Student: The target is a bacterial MerR family transcriptional regulator: MASRPVTLPADLVELLDDAALDLHGLARACAMSPEWVLARVEAGVLQPLHGGVATEWRFASLSLRRARRIAQLERVFDADPQLAALTADLMEEVIALRQRLGA

The starting minibinder is: MSRKEFESYATISEAIGKRLPDMPELAEALTKVIAAATVASKDGDLDRAQIQSVVVKGYHLYKKGEFNAEKFIAWAEEEAKKYQ

Computed backbone of the complex, before any changes:
Amino acid sequence: MASRPVTLPADLVELLDDAALDLHGLARACAMSPEWVLARVEAGVLQPLHGGVATEWRFASLSLRRARRIAQLERVFDADPQLAALTADLMEEVIALRQRLGA
Amino acid sequence: MSRKEFESYATISEAIGKRLPDMPELAEALTKVIAAATVASKDGDLDRAQIQSVVVKGYHLYKKGEFNAEKFIAWAEEEAKKYQ
Repeated sequence: MASRPVTLPADLVELLDDAALDLHGLARACAMSPEWVLARVEAGVLQPLHGGVATEWRFASLSLRRARRIAQLERVFDADPQLAALTADLMEEVIALRQRLGA
Repeated sequence: MSRKEFESYATISEAIGKRLPDMPELAEALTKVIAAATVASKDGDLDRAQIQSVVVKGYHLYKKGEFNAEKFIAWAEEEAKKYQ
């Protein structure tokens, strides 16, 4: 889970995902500004389903939990964006590893 | 080192190393703590709050120039007791 959702093309994911969020929807869902979303996409921390202009961006509903966790880490722990992303990704990696090890 | 311990260390080391290439001392300490706890803990012993605490604390200490691997690992072991 440290990696992106990797199995489906972005166009297919958007077609199947009725709850995909636009820029402002993601910002509201994370309790952050639209400017925050813009900066995190530019930094590679968040990835929209499609490239192109920001007004056309859509974000998979499956990525919402990760985005919220990153926002929380930034707000609560004053983590810089890369630290927040690292932390969120490690949580997912540990979960996956424990399942694989049967712990 | 057991097979599970080796696999845990290798997996966590790779995940952290990719994301902290410029902080090898911190990356090694985080790997030791998180990899060991992943194998040794029961469900919930190394949960999200614990991972947050360990990673954020270590990173901040490193950025302040106050990071000491031995002290950090000892602190992390004591923090793990809060989640038992």

Tutor: All structures and changes in binding described here are predicted, not measured.

Student: How does the binder fare with T11M/I12V/R19K?

Tutor: It ranks lower than the start, which remains the working design. Originally, binder T11 and I12 touch target L97, T11 hydrogen-bonds to target R100, and binder R19 pairs with target D89. The variant cannot be placed reliably, so the cause is unclear.

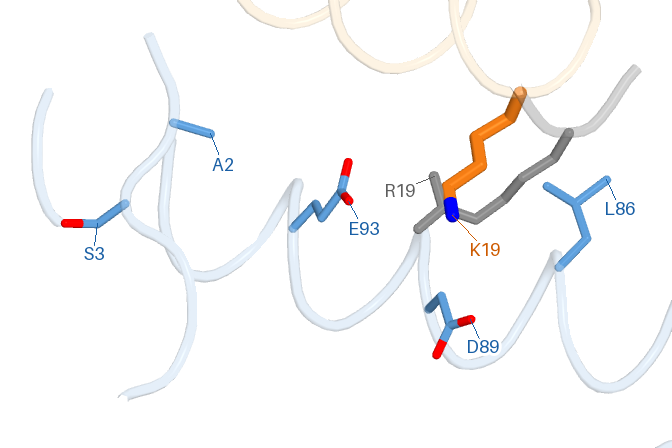
R19K near target L86, D89 and E93, with the old side chain gray, the new one orange and target residues blue. Here and below, any dashes link polar atoms that lie close in one sampled model; the text counts only contacts that most of the models share.

Student: What about A15F/G44E?

Tutor: This ranks far higher and becomes the working design. Where alanine only grazes the target, F15 lies against its D89, L90 and E93, while binder E44 reaches target I95. Both larger side chains plausibly fill empty space, though their contributions cannot be separated.

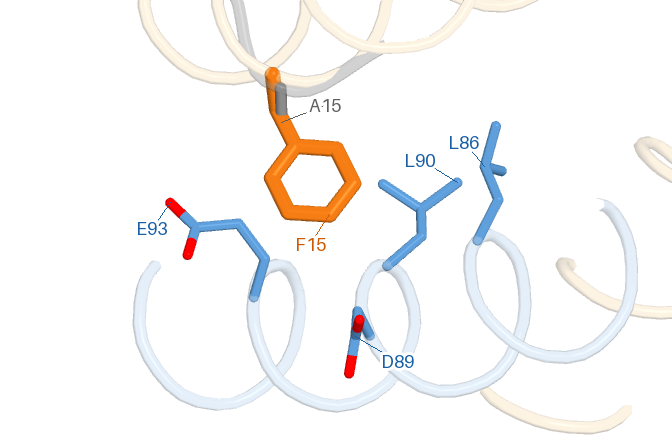
A15F beside target L86, D89, L90 and E93.

Student: And K18G/R48L?

Tutor: The ranking is about the same, so neither is kept. Binder position 18 makes no lasting target contact. L48 still touches target M91 and I95, but losing the salt bridge to target E92 may offset relief from repulsion by target R65 and R69.

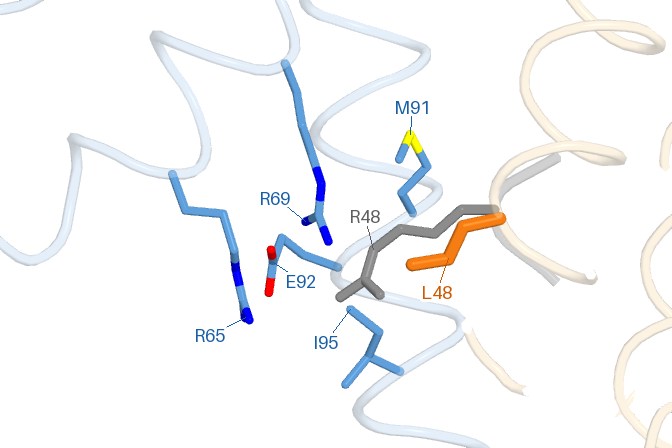
R48L among target R65, R69, M91, E92 and I95.

Student: What does A37Q/T38I do?

Tutor: It ranks lower. Binder Q37 adds a backbone hydrogen bond with target R98, but I38 loses threonine's packing against target L97 and R98. The larger side chain may fit less well there.

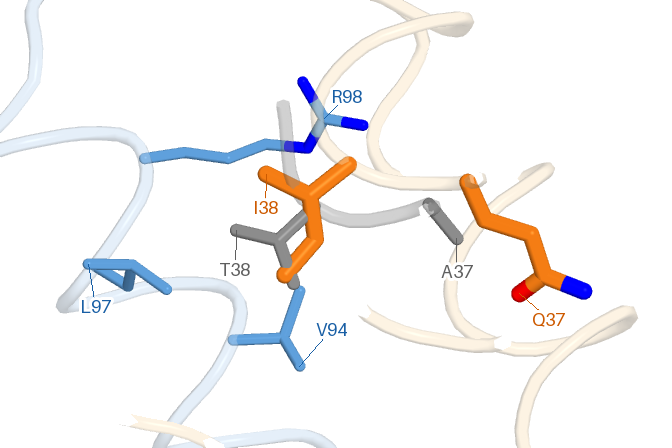
A37Q/T38I with target V94, L97 and R98.

Student: How about I16L/D47L?

Tutor: The variant ranks higher, and both edits join the working design. Binder position 47 trades a salt bridge with target R98 for nonpolar contact with target V94 and I95, while L16 loosens its contact with target L90. Covering that hydrophobic patch could explain the gain, but neither edit appears alone.

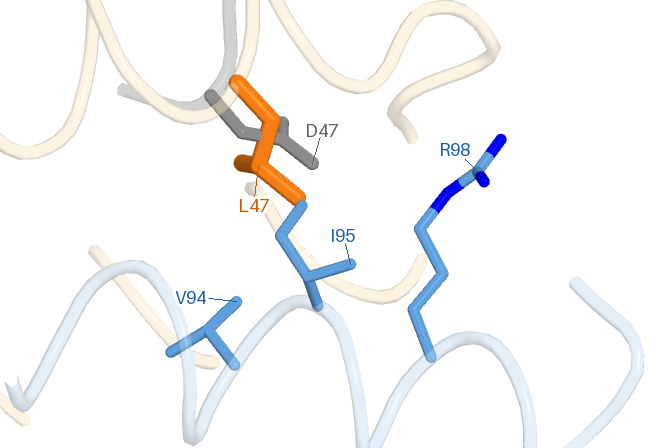
D47L beside target V94, I95 and R98.

Student: What happens with L20Q/L47F?

Tutor: That pair ranks lower. Binder Q20 still meets target L86, and F47 adds target R98, but binder I12 and T38 both lose target L97. The ring may disturb nearby packing, or glutamine may suit its nonpolar neighbor poorly.

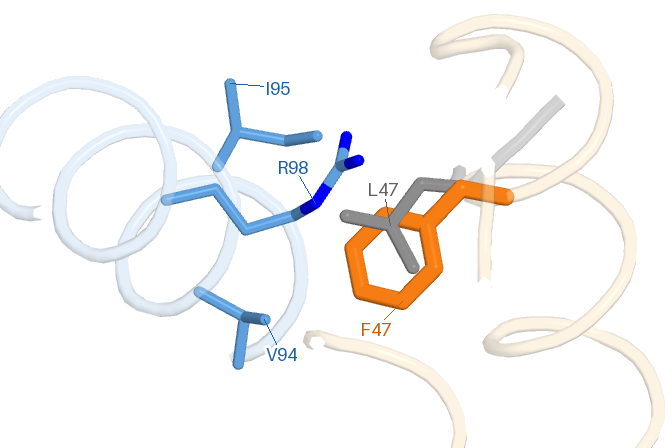
L47F with target V94, I95 and R98.

Student: And R19V/K42E?

Tutor: It ranks far lower. Binder V19 keeps touching target L86 but cannot form arginine's salt bridge to target D89. Binder position 42 only brushes target R98 with either charge. The lost bridge is a plausible cause, though not an isolated one.

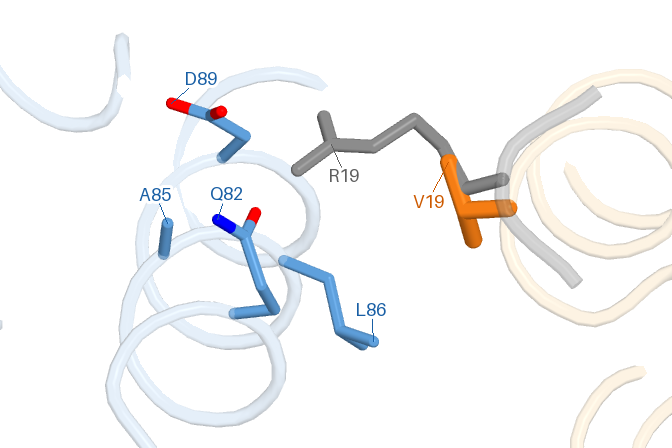
R19V near target Q82, A85, L86 and D89.

Student: Where does F15L/T38D land?

Tutor: Lower than the working design. Binder L15 retains target E93 but gives up target L86, D89 and L90. Binder D38 gains a salt bridge to target R98 while losing target L97. The new charge pair apparently cannot replace the lost packing.

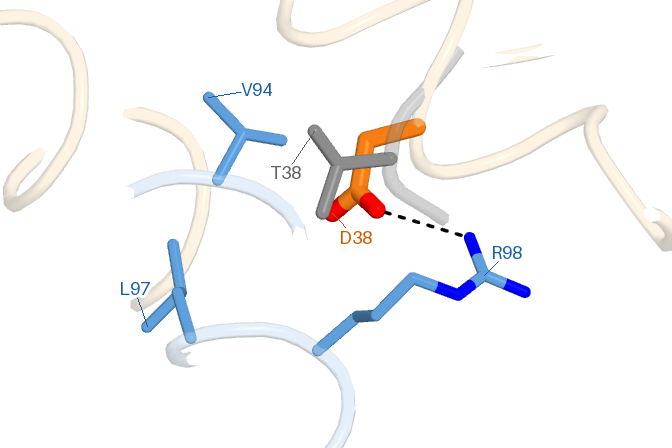
T38D beside target V94, L97 and R98.

Student: What about T38I/R48Y/Q52H?

Tutor: This variant ranks far lower. Binder I38 loses target R98, Y48 loses the bridge to target E92, and H52 keeps glutamine's partners. Binder I12 also leaves target V94 and L97, suggesting a disturbance beyond the edited sites.

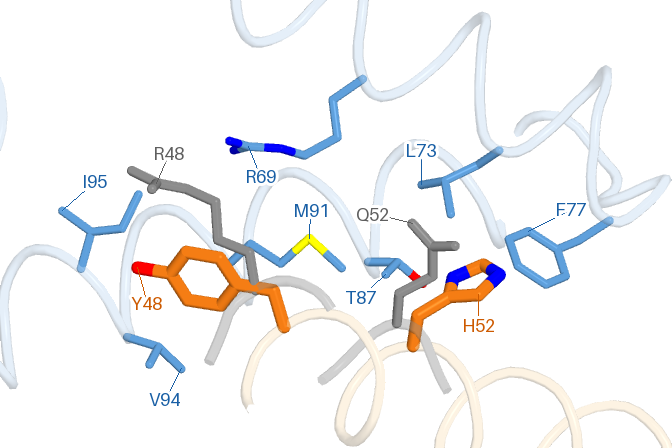
R48Y/Q52H among target R69, L73, F77, M91 and I95.

Student: How does E7F/T38V/K42Y compare?

Tutor: It ranks about level and is set aside. Binder F7 adds target L97 and R100, whereas V38 loses target V94 and L97, so the effects may cancel. Binder Y42, like lysine, hardly reaches target R98.

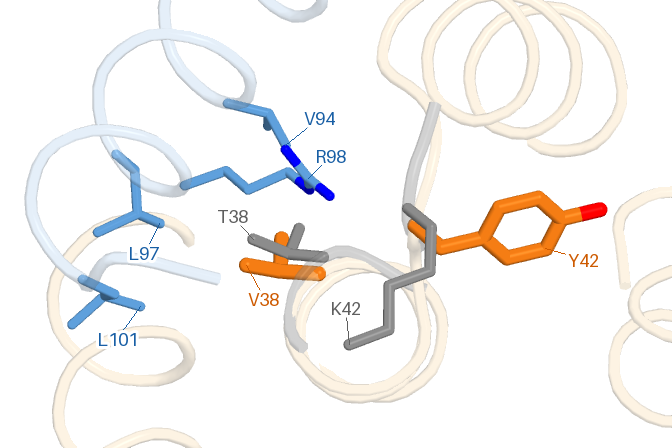
T38V/K42Y near target V94, L97, R98 and L101.

Student: And E44Q/Q52V?

Tutor: The ranking hardly moves, so the working design stands. Binder Q44 keeps target I95 but loses polar links to target R98 and Q99. Binder V52 holds target L73 and F77, exchanging target M91 for T87. Those polar links may be dispensable.

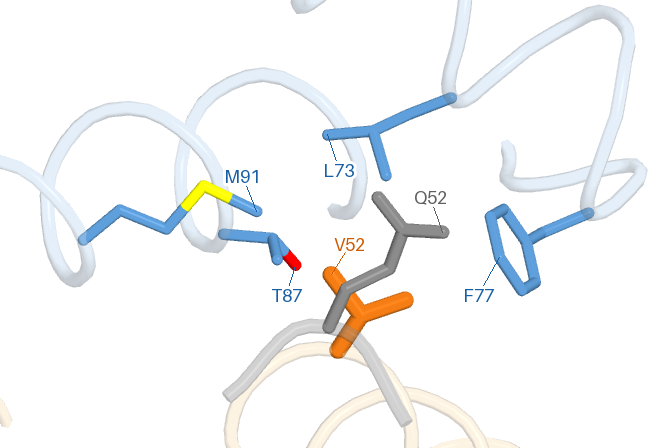
Q52V with target L73, F77, T87 and M91.

Student: What does E7R/K42I change?

Tutor: Very little in rank, and neither edit carries forward. Binder position 7 touches target L101 with either charge, and position 42 remains at the fringe of target R98. Both sites seem tolerant.

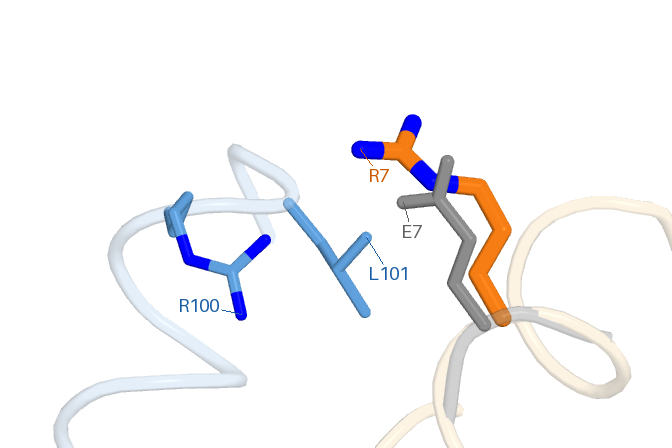
E7R beside target R100 and L101.

Student: How about R19K/K42S/R48Y?

Tutor: Together they rank lower. Binder K19 preserves the bridge to target D89, and S42 stays peripheral. Binder Y48 meets target R69 but loses target M91 and E92, while binder E44 slips off target I95. Tyrosine may fit awkwardly, though the other edits could contribute.

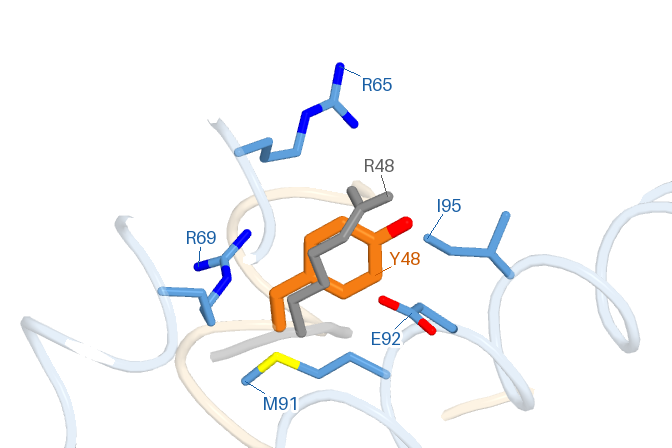
R48Y among target R65, R69, M91, E92 and I95.

Student: And T38L/R48Q/Q52L?

Tutor: This ranks lower too. Both leucines keep their predecessors' target partners, but binder Q48 loses target M91 and the bridge to target E92, retaining only target I95. That thinner contact may account for the drop.

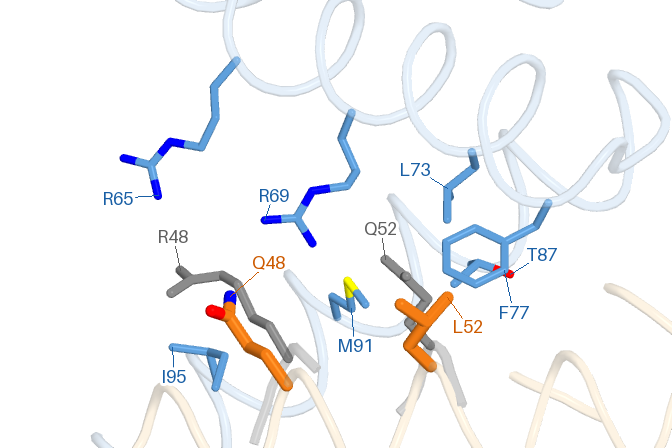
R48Q/Q52L near target L73, F77, M91 and I95.

Student: What happens with R48L/Q52M/S53K?

Tutor: It ranks higher and becomes the working design. Binder L48 covers target M91 and I95 without placing a positive charge near target R65 and R69. Binder M52 keeps target L73, F77 and M91 and extends to target R69 and Q72, while binder K53 gains target F77. Since R48L makes little difference alongside K18G, the wider contact at 52 and 53 may matter, alone or together with leucine.

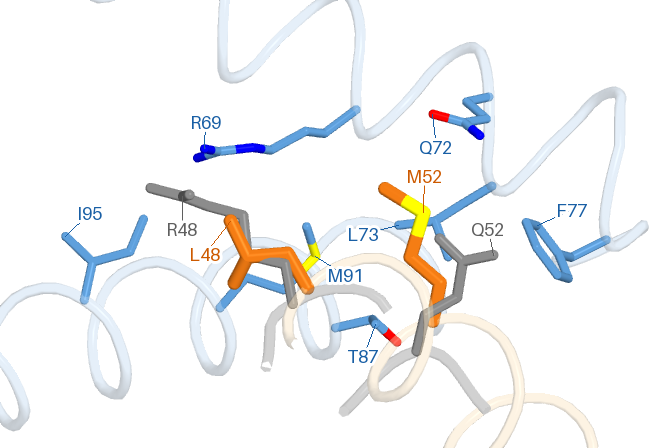
R48L/Q52M with target R69, Q72, L73, F77, M91 and I95.

Student: Where does L48Y/Y59Q land?

Tutor: Far lower. Binder Y48 exchanges target I95 for R69, and binder M52 loses target R69 and Q72, perhaps displaced by the ring. Binder Q59 still touches target L83, but offers it less nonpolar surface than tyrosine.

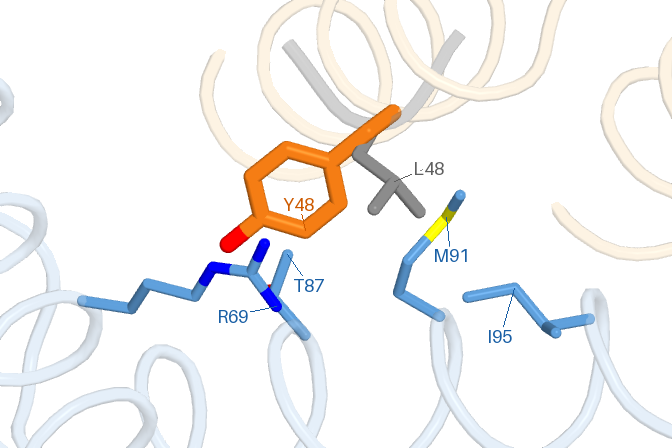
L48Y beside target R69, T87, M91 and I95.

Student: And L20I/I51Y/V55Y?

Tutor: The variant ranks far lower. Binder I51 nestles against target L90, M91 and V94, whereas Y51 has no stable contact, suggesting the ring cannot fit. Binder Y55 shifts from target T87 to L83 and L86, and binder I20 only skims target L86.

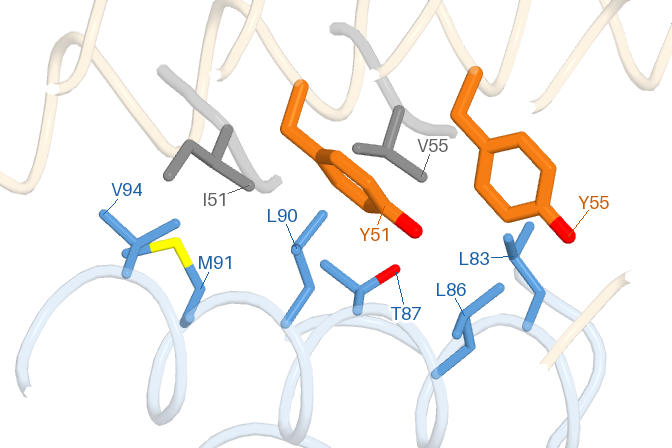
I51Y/V55Y among target L83, L86, T87, L90, M91 and V94.

Student: Which design ranks highest overall?

Tutor: The one carrying A15F/I16L/G44E/D47L/R48L/Q52M/S53K. It ranks far higher than the start, with a confidently predicted interface: MSRKEFESYATISEFLGKRLPDMPELAEALTKVIAAATVASKDEDLLLAQIMKVVVKGYHLYKKGEFNAEKFIAWAEEEAKKYQ

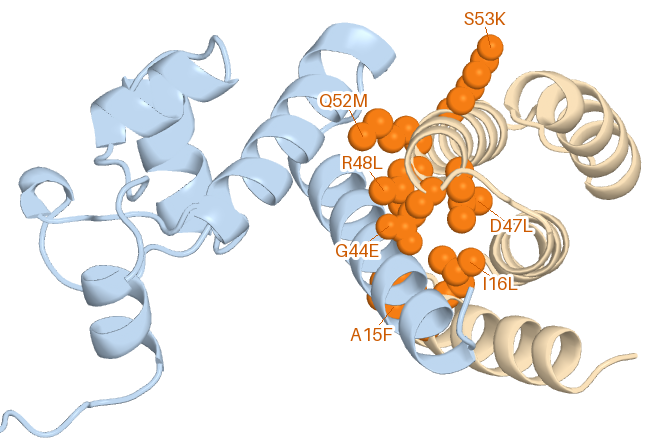
The final complex, with the target pale blue, the binder pale orange and side chains that differ from the start as orange spheres.

Student: So what does this target want from a binder?

Tutor: The predictions favor well-fitted nonpolar cover for its helices. On the binder's first helix, that means an aromatic F15 over target L90 and a positive residue at 19 beside target D89. On the second, compact T38 suits target V94, L97 and R98. On the third, they favor aliphatic side chains at 47, 48 and 51 along the target stretch from L90 to R98, flexible M52 and K53 around target F77, and Y59 against target L83.

Binder positions 7 and 42 look more permissive. Variants with tyrosine at 48 or 51, phenylalanine at 47, isoleucine, leucine or aspartate at 38, or valine at 19 all rank lower. Those choices seem best avoided, although each is seen only alongside other edits.